# Mutating a minibinder against a Methylibium SmpA/OmlA protein

How can a small protein cover exposed aromatic rings while also satisfying the charges and backbone groups around them? That is the problem posed by this site on the lipoprotein SmpA/OmlA domain-containing protein from Methylibium.

Target sequence: MSPPTLATASTAVRRMLTWIGALALSACAGYSPSGLPAGTPQAQVIEHMGPPTGRYALAPSGERLEFARGPMGKHTYMLDFDAEQRLLRWEQVLTEKNFYALQIGMSRDEVLQRIGHPSNVRFLSRQQHQLWSYRYDTPFCVWFQVSLDTSNKVAELGNNVDPQCDDLFDGR

Starting binder sequence: GYTLVVELRKDGFIKRLLLDKKGRPWIYIKFDKPGARPNIYPVSRKRAREALAYMEEENRKLAAAQ

In silico complex, binder last:
């Protein structure tokens, strides 16, 4: 009776390496919904992109799922599903066009449904406002900010210098 | 005063690359909606060149779309 240890161990190591390699490739593919066709089941979208960062009802039916890639990433994807949980459309919502559509007096929930959760939240104790900051893909070293008053309504809108931008001055 | 190098007007934003009296570059950004404040800040010459290239390309695209 020969011990089958050498051939058995070689086969097991090869299977392990194959599984590890496949998992690594899958983890790298989940940042954006690019390549997902309309009709893709919601469960498959979540398997591809990971857990959503927000959920919103659509009128008259269906659901919007948010996939924010902040605070490190500069993108937020909104994916709309029908009543049968099939993908209808998607959009990268952190755009200056979408920021311009926001209005003073807009509710917190309307802001969330349109552009999702911010990259950063600060409390402005003097004004008693929350300051929501959205990092987005721009060459200008700015982020977009929405302040919310004590009634959860938009009080101010605009850009400020992004504190993560460290090359603003010629002192280097 | 500032000297205007380039302006981009797109999607409700007004952006300008400016030079001060000593020729140092500045960025101006205005979210063109009531209640918003403009922002003006100095930038490195490297950042200014990148912003210039971007704004010139966007202006070319806008001109071609008319």

Nothing here is assayed: all structures and effects on binding are a model's predictions. Each step mutates the parent, the best design so far, and is compared with it. The binder has 66 residues, so every higher residue number belongs to the target.

## Step 1: I to L at position 29, P to S at position 42

What happens when strands 3 and 4 change together?

Result: The pair is computed to be strongly unfavorable. In the parent, I29 rests against target F140 and V142, and P42 against F169. The variant has no reliable pose, and the two mutations' effects cannot be separated here.

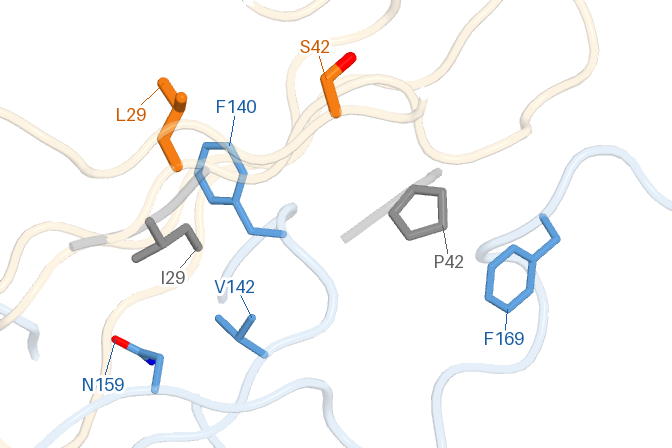
Binder L29 and S42 overlaid on the parent's pose near target F140, V142 and F169, with old side chains gray, new ones orange and target residues blue. Each close-up shows one of several predicted models, with close polar atoms joined by dashes; only those that persist from model to model count as bonds in the text.

## Step 2: D to G at position 11, I to T at position 29

How do a loop glycine and a polar residue in strand 3 fare?

Result: The variant comes out behind in the prediction. G11 only grazes target K97, and T29 gives up the packing against F140 and V142. Lost hydrophobic contact may outweigh the gains elsewhere.

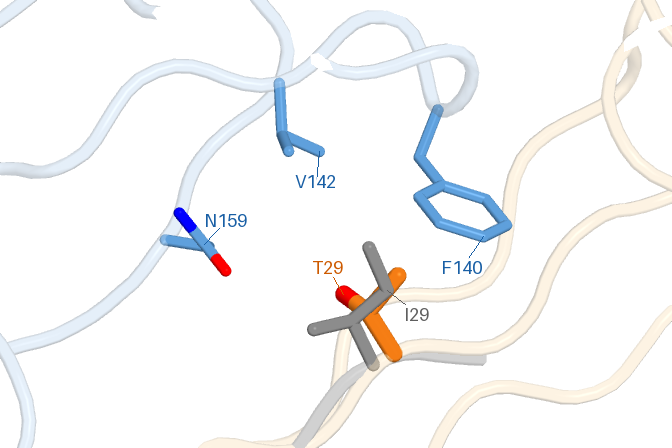
I to T at position 29, beside target F140, V142 and N159.

## Step 3: V to R at position 43

Does a long, charged side chain suit the loop before the binder's helix?

Result: The predicted effect is strongly negative. V43 makes a backbone hydrogen bond with target L168, whereas the variant cannot be placed with confidence. A backbone contact alone does not explain this sensitivity.

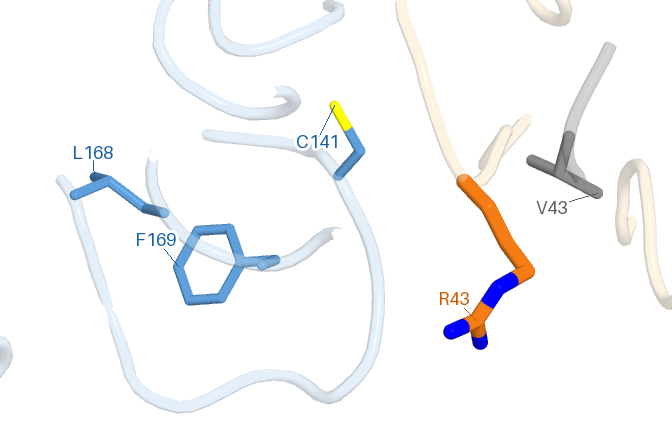
V to R at position 43, near target C141, L168 and F169.

## Step 4: P to H at position 25, F to M at position 31

What follows from two mutations in strand 3?

Result: The prediction puts this variant far behind, with no dependable pose. P25 has no steady target contact, while F31 sits among target F99, Y100, F144 and L157. Altered folding or altered packing could be responsible.

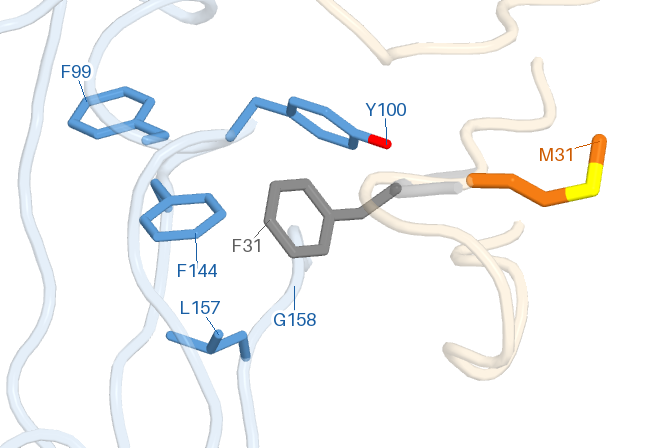
F to M at position 31, overlaid on the parent's pose near target F99, Y100, F144 and L157.

## Step 5: V to S at position 43

What about a small, polar residue in this loop?

Result: Serine is computed to be highly unfavorable, and no trustworthy pose retains the bond to target L168. Since arginine behaves similarly, valine's branched, nonpolar side chain may hold the loop in shape.

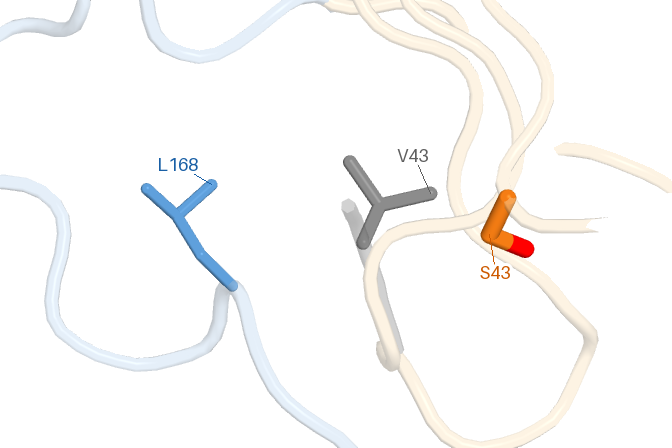
V to S at position 43, overlaid on the parent's pose beside target L168.

## Step 6: R to Y at position 45

Can an aromatic ring replace a charge at the start of the helix?

Result: The predicted effect is neutral, and the parent stays. Tyrosine loses the salt bridge, packing and backbone hydrogen bond with target D170, suggesting that these contribute little overall.

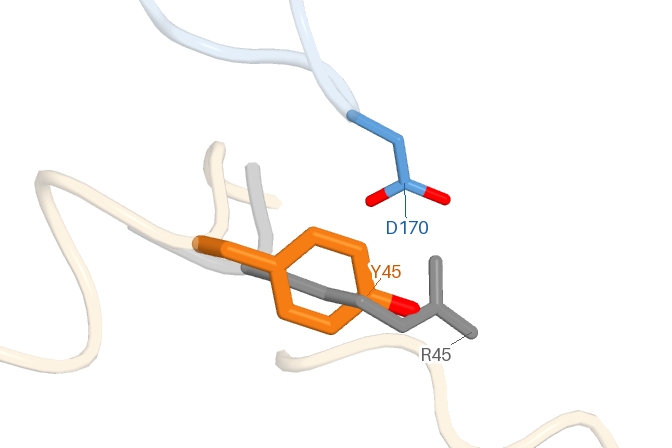
R to Y at position 45, beside target D170.

## Step 7: D to G at position 11, F to A at position 31

What does trimming both a loop and a strand side chain do?

Result: The variant comes out level in the prediction and is not kept. Both positions lose most of their contact. Binder F13 now meets target Y100, and R37 pairs with the L157 backbone, which may compensate.

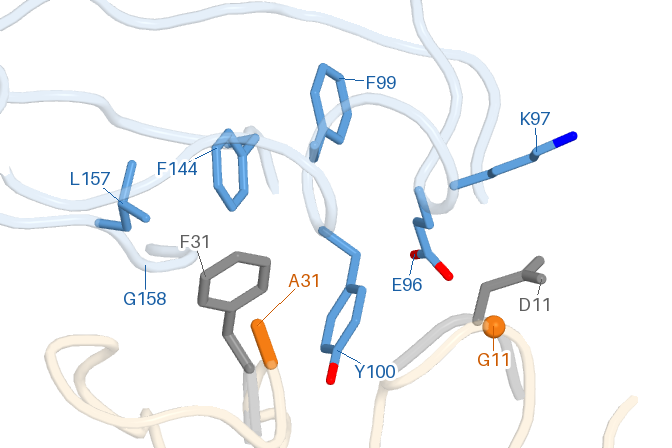
Binder G11 and A31, near target E96, K97, Y100 and L157.

## Step 8: D to Q at position 11

Does this loop's negative charge matter?

Result: The mutation is computed to be neutral, so D11 stays. Glutamine lies against target K97 as aspartate does, suggesting that the contact needs no charge pairing.

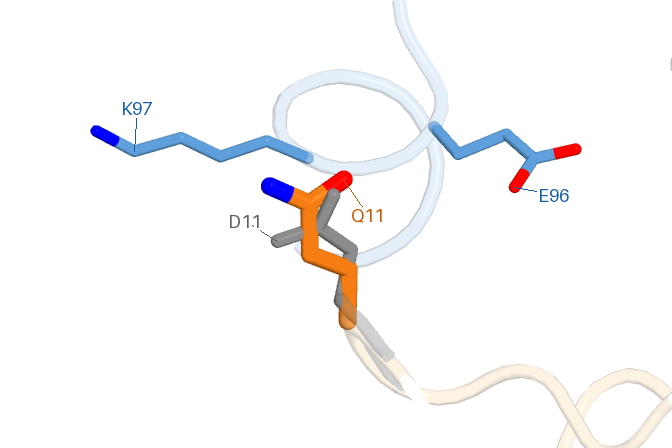
D to Q at position 11, beside target E96 and K97.

## Step 9: F to W at position 13

How does a larger ring fare in strand 2?

Result: The prediction is essentially unchanged, and F13 stays. Tryptophan adds a hydrogen bond to the target's E96 backbone and reaches F144 and N159. The contacts do not explain why this brings no gain.

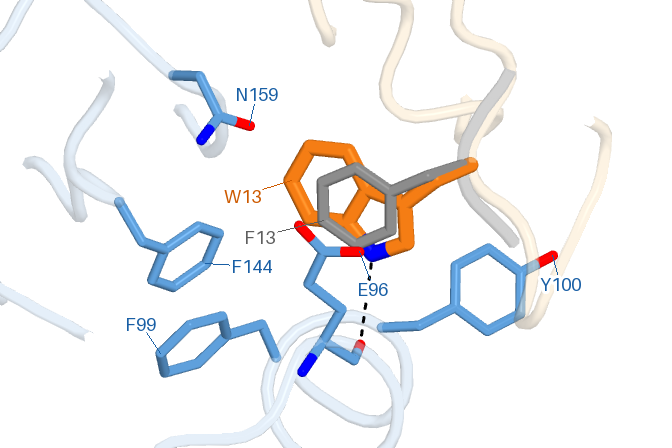
F to W at position 13, near target E96, F144 and N159.

## Step 10: N to H at position 39, Y to M at position 41

What happens when two polar side chains in strand 4 are replaced?

Result: The predicted effect is negative. Both new residues touch the target, but N39's hydrogen bonds to target N159 and N160 disappear, as do Y41's to F140 and R45's backbone bond to D170. Packing alone seems a poor substitute.

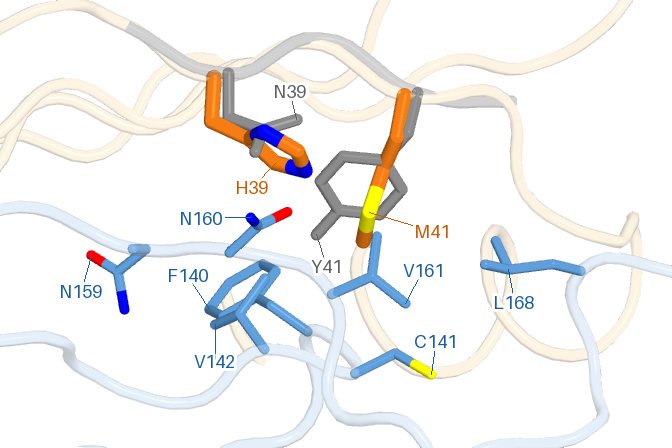
Binder H39 and M41, near target F140, V142, N159, N160 and V161.

## Step 11: R to K at position 47

Are these two positive residues interchangeable in the helix?

Result: The designs come out about even in the prediction, so R47 stays. Lysine touches target C141 and D167 without the salt bridge, and binder E50 sits near the like-charged D167. Neither change appears costly.

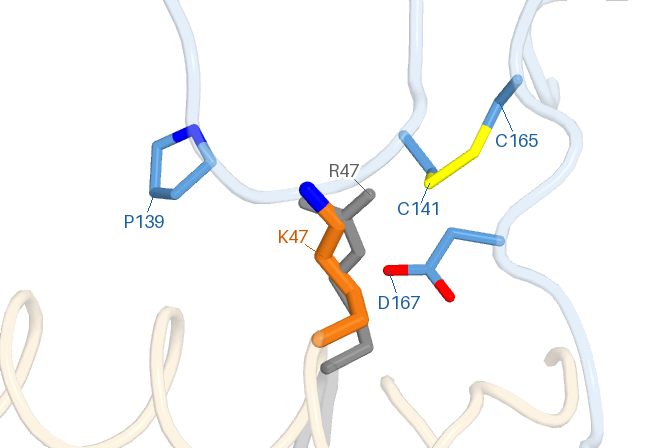
R to K at position 47, near target C141 and D167.

## Step 12: K to Q at position 33, R to M at position 37

What does removing two positive charges from one loop do?

Result: The pair is computed to be favorable and joins the parent. Q33 keeps the hydrogen bonds to the target backbone at Y100 and L102. R37 only brushes target L157, and M37 has no steady contact. Reduced charge or added packing by binder F31 and R47 may help, but neither mutation can be credited alone.

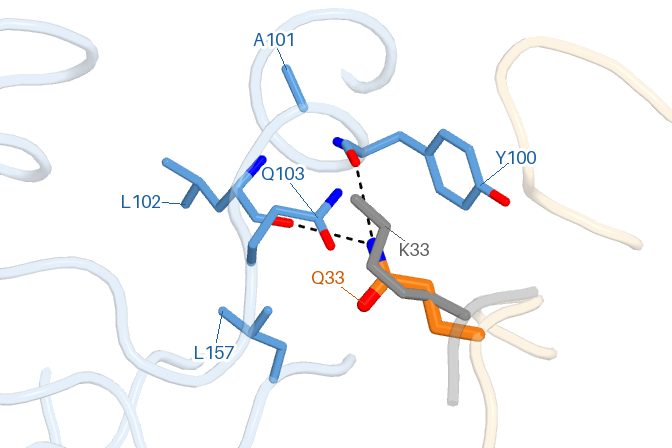
K to Q at position 33, beside target Y100, L102 and Q103.

## Step 13: D to V at position 20

Does a nonpolar residue suit this part of strand 2?

Result: Valine comes out far behind in the prediction. D20 scarcely reaches target F169, yet with valine the binder adopts a different pose. Aspartate may play an indirect, structural role.

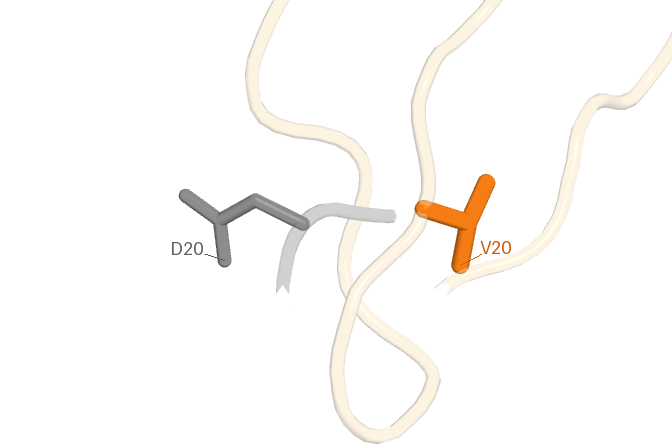
D to V at position 20, with the parent overlaid on the variant's pose.

## Step 14: I to L at position 29

What does this strand 3 mutation do alone?

Result: Its predicted effect is neutral, and I29 stays. Leucine keeps contact with target V142 and adds F140 and N159, while binder W26 loses F169. This points toward serine at position 42 as the problem in step 1, although the parent differs.

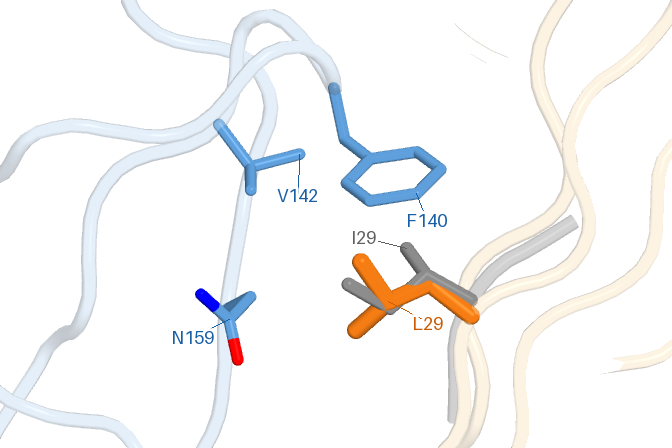
I to L at position 29, beside target F140, V142 and N159.

## Step 15: N to H at position 39, S to V at position 44

How do mutations in strand 4 and the following loop combine?

Result: They are computed to be very unfavorable, leaving no credible pose. In the parent, N39 hydrogen-bonds to target N160, and S44 pairs with the L168 backbone. Histidine also features in step 10, which casts suspicion on it, but valine could distort the loop.

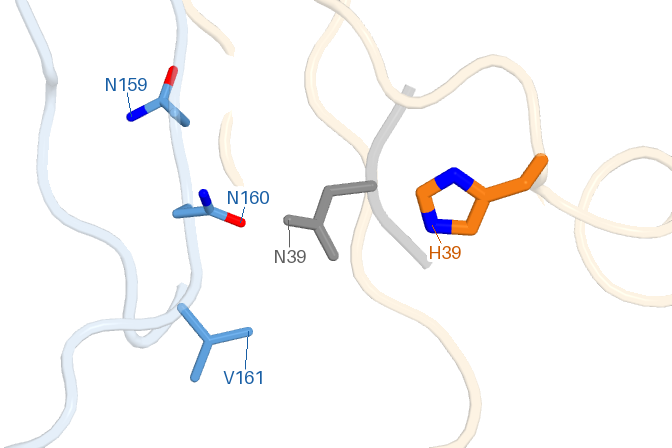
N to H at position 39, overlaid on the parent's pose near target N159, N160 and V161.

## Step 16: F to M at position 31

What does a flexible side chain in strand 3 do on its own?

Result: The predicted effect is positive, and the mutation is kept. Methionine still meets target Y100, F144 and L157 but leaves F99 and G158. Binder F13 gains F99 and Y100, and Q33 shifts its packing from Y100 to Q103. As with alanine in step 7, removing the ring may make room for F13. Histidine at position 25 becomes the likelier cause in step 4, though on another parent.

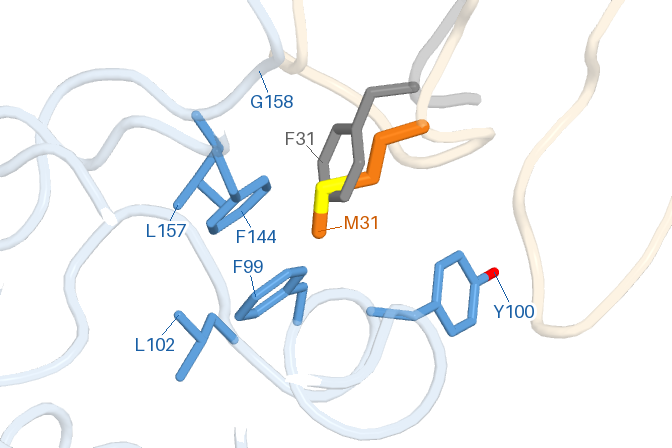
F to M at position 31, among target F99, Y100, F144 and L157.

## The final design

The best design carries F to M at position 31, K to Q at position 33 and R to M at position 37. It comes out far ahead of the start in the prediction.

Final sequence: GYTLVVELRKDGFIKRLLLDKKGRPWIYIKMDQPGAMPNIYPVSRKRAREALAYMEEENRKLAAAQ

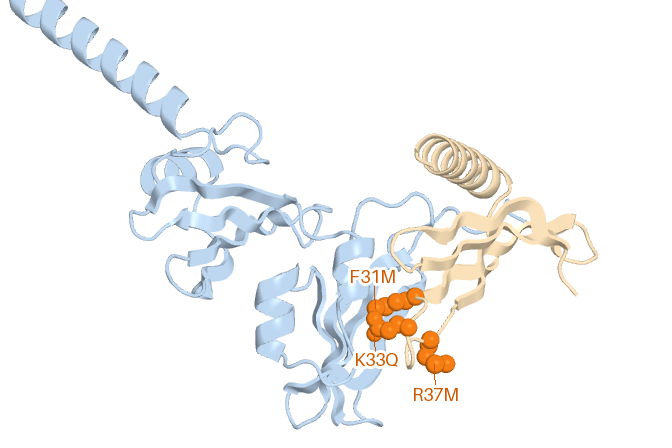
The final complex, with the target pale blue, the binder pale orange and side chains that differ from the start as orange spheres.

## What this target wants

The predictions favor shared hydrophobic coverage of target F99, Y100, F144 and L157, using an aromatic residue at binder position 13 and methionine at 31. They also favor the uncharged pair Q33 and M37, both of which hydrogen-bond to the target backbone in the final model. Binder I27, A51, Y54 and M55 cover target F140, and K15 pairs with E96, though none of these is varied.

Binder positions 11, 45 and 47 tolerate the replacements tried, and 29 accepts either isoleucine or leucine. The predictions favor keeping the hydrogen-bonding N39 and Y41, along with P25, P42 and S44, although that evidence comes from paired mutations. They argue most directly against replacing D20 with valine, or V43 with a polar or charged residue.